# Mutating a helical minibinder against a TfoX N-terminal domain protein

The target is a TfoX N-terminal domain-containing protein from an unclassified Actinomycetota bacterium. The sequence used here may be just one domain of it.

Target: MAALLERLPSDPKLGLATMFRSPAISWGGTVVAFAGRRRRVIVKLTLGRAAELIDAGRAEPVTMGRRTMREWAAIPAVGAGEEAIEAWLPYVAEGVANAQPH

The binder is an 82-residue miniprotein.

Starting design: QSIAEDAREILEEVSDSSSRSEALNILNFIRDFLSEEYPDKVLRKAISKFIRGFRNGELSKKEVIRLIKEALKEYEREQRSQ

The site combines strands and loops. The target's strands contribute Thr18, Met19, Val31, Lys44 and Trp72, while its loops supply Phe20, Arg21 and the stretch from Met64 to Arg70. The binder meets this mix of greasy and positively charged side chains mainly with its first two helices.

Every structure and outcome here comes from comparing computer predictions, and none is measured. Each variant is made from the best design so far, the incumbent, and judged against it. Mutated residues always belong to the binder.

## Asp32Glu

With Asp32Glu, the binder is expected to bind about as tightly as the starting design. Asp32, in helix 2, forms a salt bridge with the target's Lys44. The longer glutamate keeps it, reaches Met69 and hydrogen-bonds to Trp72, but also approaches the negative Glu71. These gains and costs may cancel, and Asp32 stays.

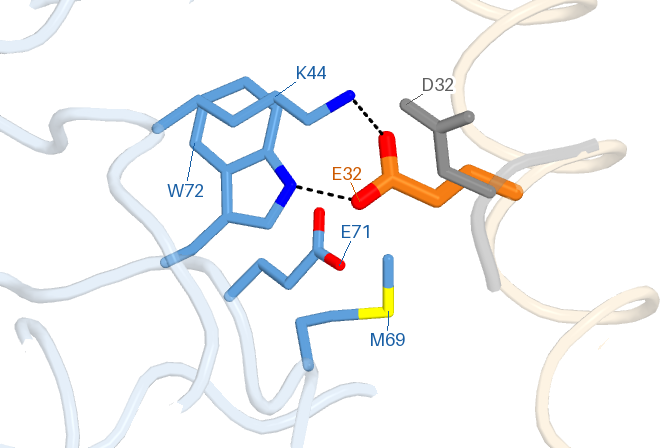
Asp32Glu, with the old side chain in gray, the new one in orange and the target's Lys44, Met69, Glu71 and Trp72 in blue. Throughout, dashed lines are the polar contacts of just the one model drawn; the text goes by what most predictions agree on, which may be fewer bonds.

## Asp6Leu

As a variant of the incumbent, Asp6Leu is predicted to be a much stronger binder. Asp6, in helix 1, pairs with the target's Arg67. Leucine gives up that salt bridge and rests against both Arg67 and Met64, while the binder's Gln1 gains a hydrogen bond to the target's Arg66 backbone. Covering methionine and the greasy stem of arginine is probably worth more than a charge pair competing with water. This becomes the incumbent.

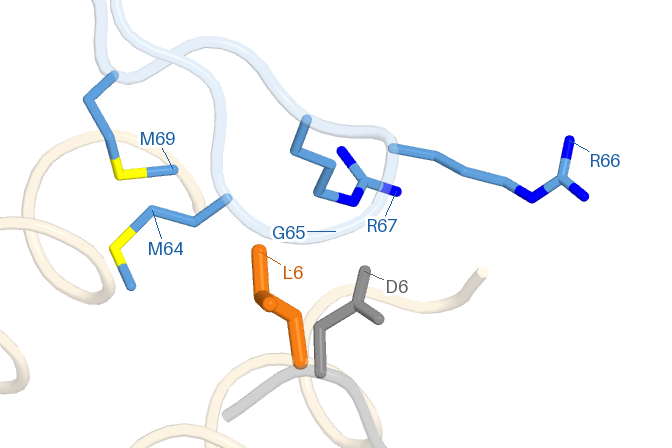
Asp6Leu beside the target's Met64, Arg67 and neighboring loop residues.

## Glu37His

The prediction for Glu37His places it below the incumbent. In the incumbent, Glu37 of helix 2 forms salt bridges with the target's Arg67 and Arg70. Histidine touches Arg67 and hydrogen-bonds to the Thr68 backbone, but lacks the negative charge that seems to suit a spot between arginines. Glu37 stays.

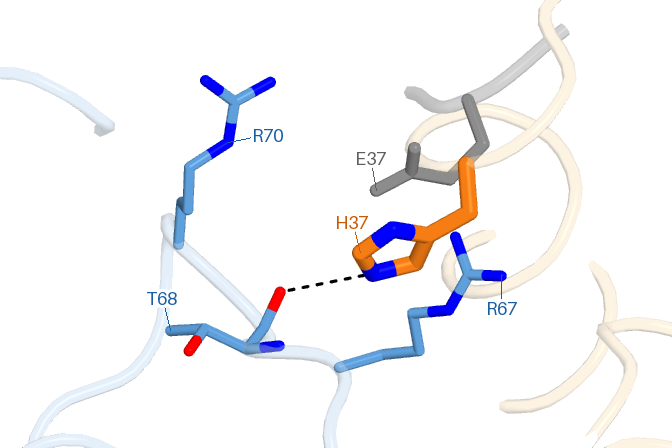
Glu37His with the target's Arg67, Thr68 and Arg70.

## Leu6Glu

In the Leu6Glu variant, the modelled bond with the target is far weaker than in the incumbent. Glutamate restores a salt bridge to the target's Arg67 but loses Met64, and the binder's Gln1 lets go of the same loop. Both acidic residues fare much worse than leucine here, suggesting that position 6 needs a hydrophobic side chain. Leu6 is kept.

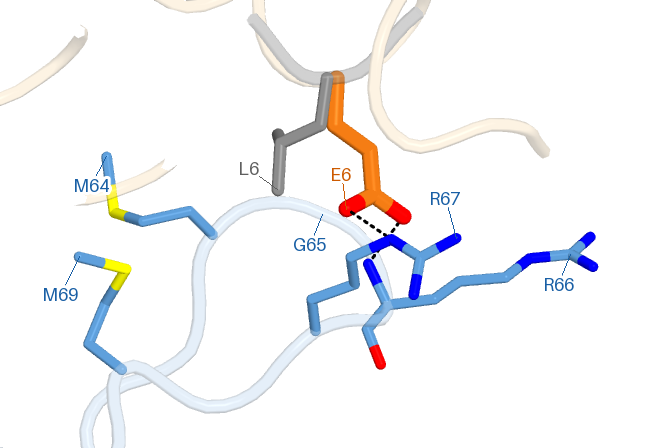
Leu6Glu alongside the target loop carrying Met64, Arg67 and Met69.

## Ile3Val and Glu36Gln

With Ile3Val and Glu36Gln together, the binder is expected to bind more tightly. In helix 1, valine only grazes the target's Arg67, which isoleucine lay against. In helix 2, Glu36 sat near the target's like-charged Glu71. Neutral glutamine removes that likely repulsion, keeps contact with Arg70 and hydrogen-bonds to the backbone of Thr68 and Arg70.

The binder's Gln1 loses its hydrogen bonds, yet the pair becomes the incumbent. This comparison alone cannot divide the credit.

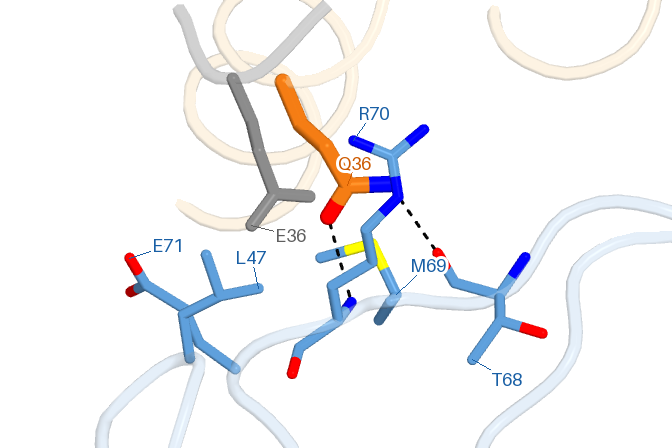
Glu36Gln with the target's Thr68, Met69, Arg70 and Glu71.

## Phe33Tyr

Phe33Tyr is predicted to be about as effective a binder as the incumbent. Phe33, in helix 2, lies against the target's Arg67 and Met69. Tyrosine retains Met69 and hydrogen-bonds to Arg67. Elsewhere on the binder, Gln1 regains its hydrogen bonds while Gln36 loses those to the target's backbone. It looks like an even trade, and Phe33 stays.

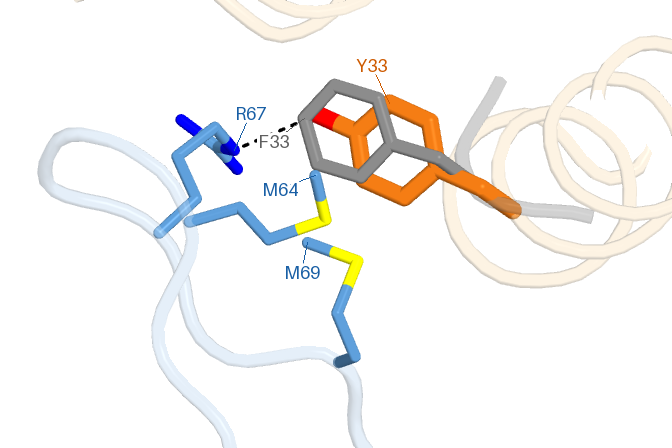
Phe33Tyr among the target's Met64, Arg67 and Met69.

## Glu22Phe

Modelling puts Glu22Phe far below the incumbent. Glu22, in helix 2, touches the target's Thr18 and hydrogen-bonds to the backbone of Phe20 and Arg21. Phenylalanine still touches Thr18, but its ring cannot make those bonds, probably leaving polar backbone groups without a partner. Glu22 is retained.

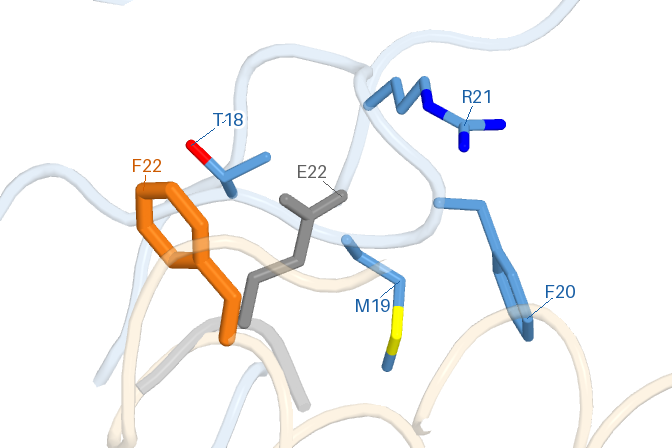
Glu22Phe next to the target's Thr18, Met19, Phe20 and Arg21.

## Glu22Asp and Ile26Ala

With Glu22Asp and Ile26Ala, the computed bond is weaker than in the incumbent. The shorter aspartate hydrogen-bonds to the target's backbone at Met19 and Phe20, missing Arg21. One helical turn away, alanine still touches the target's Phe20 but offers less hydrophobic surface than isoleucine. Either shortening could be responsible, and neither is adopted.

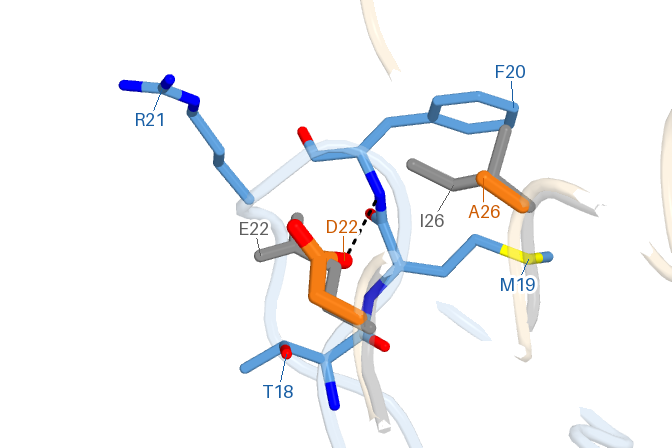
Glu22Asp and Ile26Ala facing the target's Thr18 through Arg21.

## Val3Ile

With Val3Ile, the binder is expected to bind about as tightly as before. Isoleucine restores fuller contact with the target's Arg67, to no clear benefit, so Val3 stays. Because this reversion undoes half of the Ile3Val and Glu36Gln pair, it points to Glu36Gln as the source of that gain.

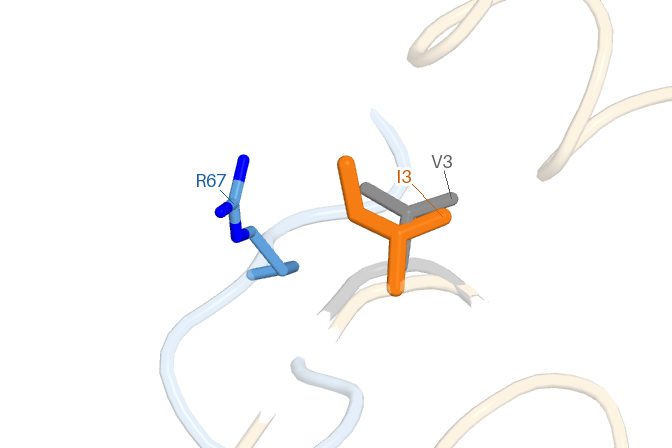
Val3Ile beside the target's Arg67.

## Glu22Tyr

Glu22Tyr is predicted to be a weaker binder than the incumbent. Tyrosine spreads across the target from Thr18 to Arg21 and preserves the hydrogen bonds to the Phe20 and Arg21 backbone, which may be why it costs less than phenylalanine. The contacts do not explain why it trails glutamate, though a charged carboxylate may be the better partner for backbone NH groups. Glu22 stays.

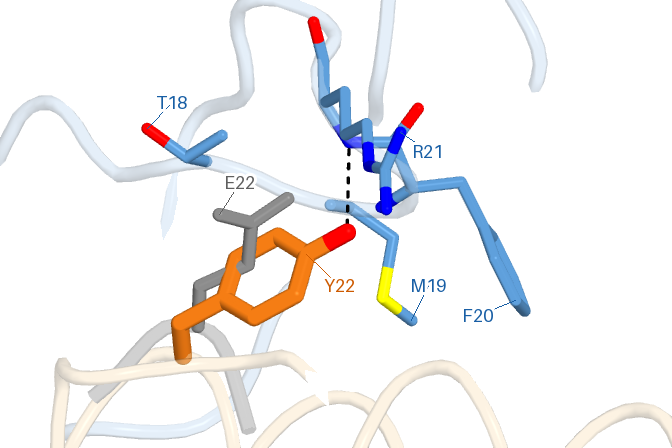
Glu22Tyr with the target's Thr18, Met19, Phe20 and Arg21.

## Glu22Ala and Gln36Asn

The calculation ranks Glu22Ala with Gln36Asn below the incumbent. Alanine keeps the contact with the target's Thr18 but loses glutamate's hydrogen bonds. Asparagine, shorter than glutamine, no longer bonds to the Thr68 and Arg70 backbone. It instead touches Glu71 and bonds to Arg70 through its own main chain. The losses cannot be weighed separately, and both mutations are dropped.

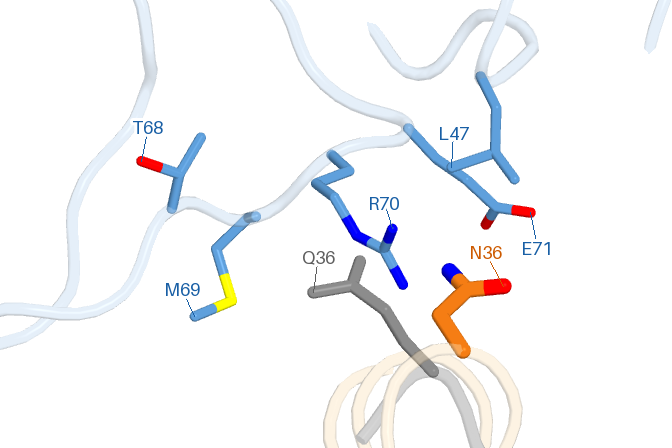
Gln36Asn near the target's Thr68, Met69, Arg70 and Glu71.

## Phe33Glu

In the Phe33Glu variant, the predicted bond is much weaker than in the incumbent. Glutamate touches the target's Met69 but loses Arg67, forming no salt bridge with it. The binder's Gln36 also loses much of its hold on the loop. Since tyrosine is tolerated here, a broad ring seems to suit this surface far better than a negative charge. Phe33 remains.

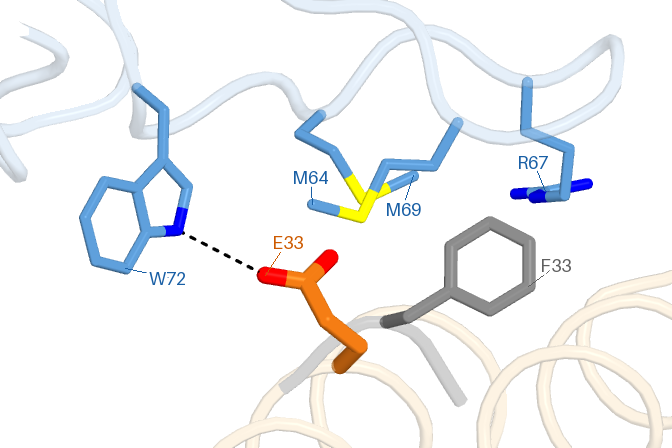
Phe33Glu with the target's Met64, Arg67, Met69 and Trp72.

## Glu22Asp and Ile26His

With Glu22Asp and Ile26His, the binder is expected to bind less tightly. Aspartate now only brushes the target's Thr18 and makes no hydrogen bonds to its backbone. Histidine contacts Met19 and Phe20 and bonds to the Phe20 backbone, but the binder's Asn25 loses its bond to Thr18. Both pairs containing Asp22 fall short, though neither isolates it. The incumbent stands.

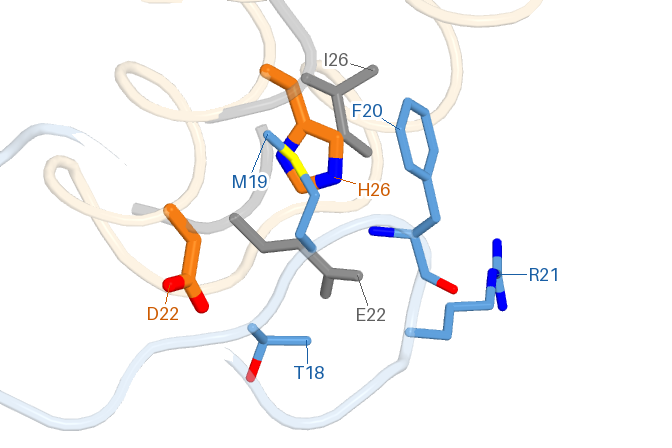
Glu22Asp and Ile26His opposite the target's Thr18 through Arg21.

## Asp32Tyr

Asp32Tyr is predicted to be a far weaker binder than the incumbent. Tyrosine lies against the target's Lys44 but cannot form aspartate's salt bridge. Given that glutamate holds level here, the lost charge is a likely cause, perhaps compounded by the ring's bulk. Asp32 is kept.

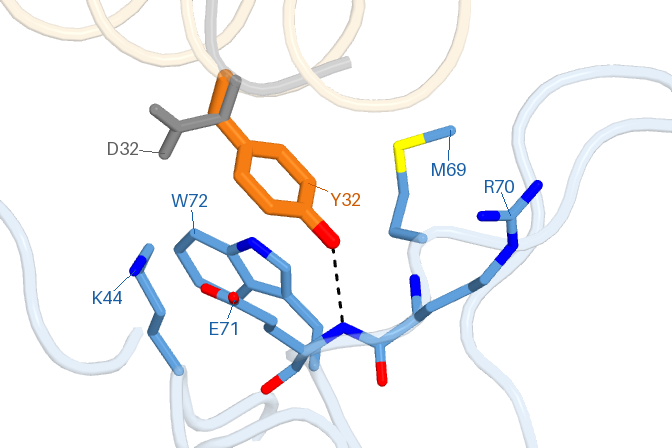
Asp32Tyr near the target's Lys44, Met69, Glu71 and Trp72.

## Val3Trp and Asp32Gln

Modelling places Val3Trp with Asp32Gln below the incumbent. Tryptophan, for all its size, only skims the target's Arg67. Glutamine touches Lys44 and hydrogen-bonds to Trp72, but the Lys44 salt bridge is gone, as is the one between the binder's Glu37 and the target's Arg70. The result fits a need for charge at position 32, although tryptophan may share the blame. Neither is carried forward.

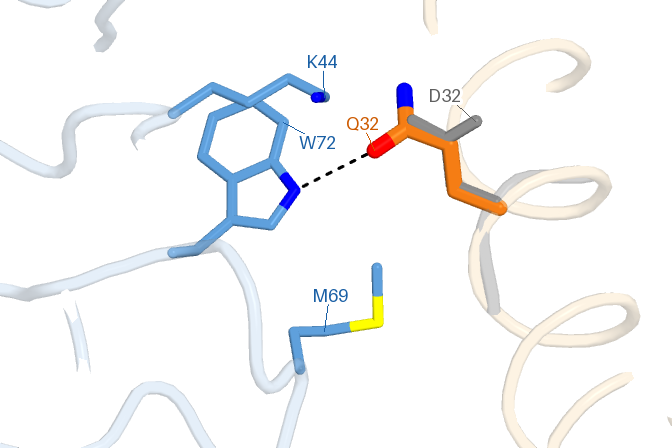
Asp32Gln with the target's Lys44, Met69 and Trp72.

## Ile10Ala

In the Ile10Ala variant, the modelled bond is stronger than in the incumbent. Ile10, in helix 1, contacts the target's Phe20 and Met64, whereas alanine leaves Phe20 and is only just within reach of Met64. The contacts do not account for the gain. Alanine may relieve crowding or favor the helix, but both are guesses. This becomes the incumbent.

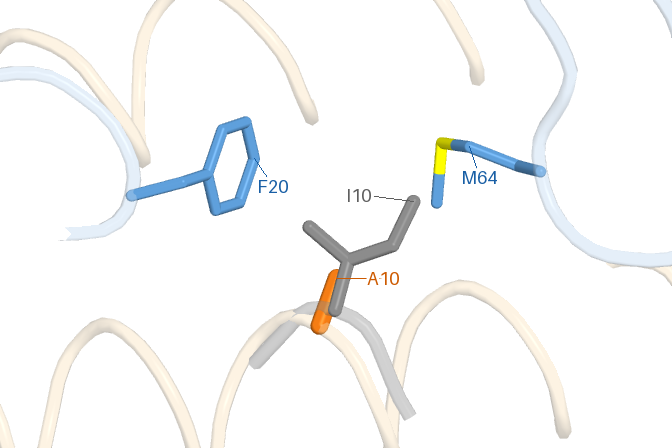
Ile10Ala beside the target's Phe20 and Met64.

## The resulting design

The best design overall carries Ile3Val, Asp6Leu, Ile10Ala and Glu36Gln. It is predicted to bind far better than the start, with a confidently modelled interface.

Final design: QSVAELAREALEEVSDSSSRSEALNILNFIRDFLSQEYPDKVLRKAISKFIRGFRNGELSKKEVIRLIKEALKEYEREQRSQ

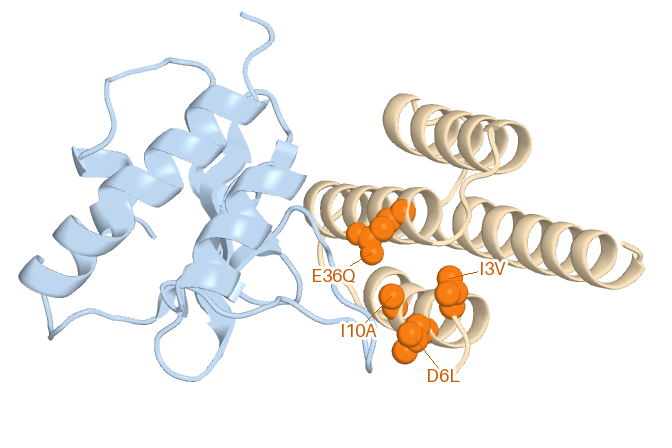
The whole final complex, with the target in pale blue, the binder in pale orange and side chains that differ from the start as orange spheres.

## What this target wants

The predictions favor a hydrophobic center: leucine at binder position 6 against the target's Met64 and Arg67, and phenylalanine or tyrosine at 33 over Met69. The binder's Phe29 spans the target's Met19, Phe20, Met64, Met69 and Trp72, and Ile26 adjoins Phe20, but the former is never mutated and the latter only in pairs. Alanine beats isoleucine at 10, while valine and isoleucine serve equally at 3.

Around that center, they favor well-matched polar groups: glutamate at 22 for the target's backbone near Arg21, aspartate or glutamate at 32 for Lys44, and glutamate at 37 for Arg67. At 36, neutral glutamine bonds to the Thr68 and Arg70 backbone without bringing a like charge near Glu71.

They disfavor acids at 6 and 33, despite the nearby arginine, and aromatic rings in place of the acids at 22, 32 and 37. On this surface, an extra contact or salt bridge does not by itself make a better predicted binder.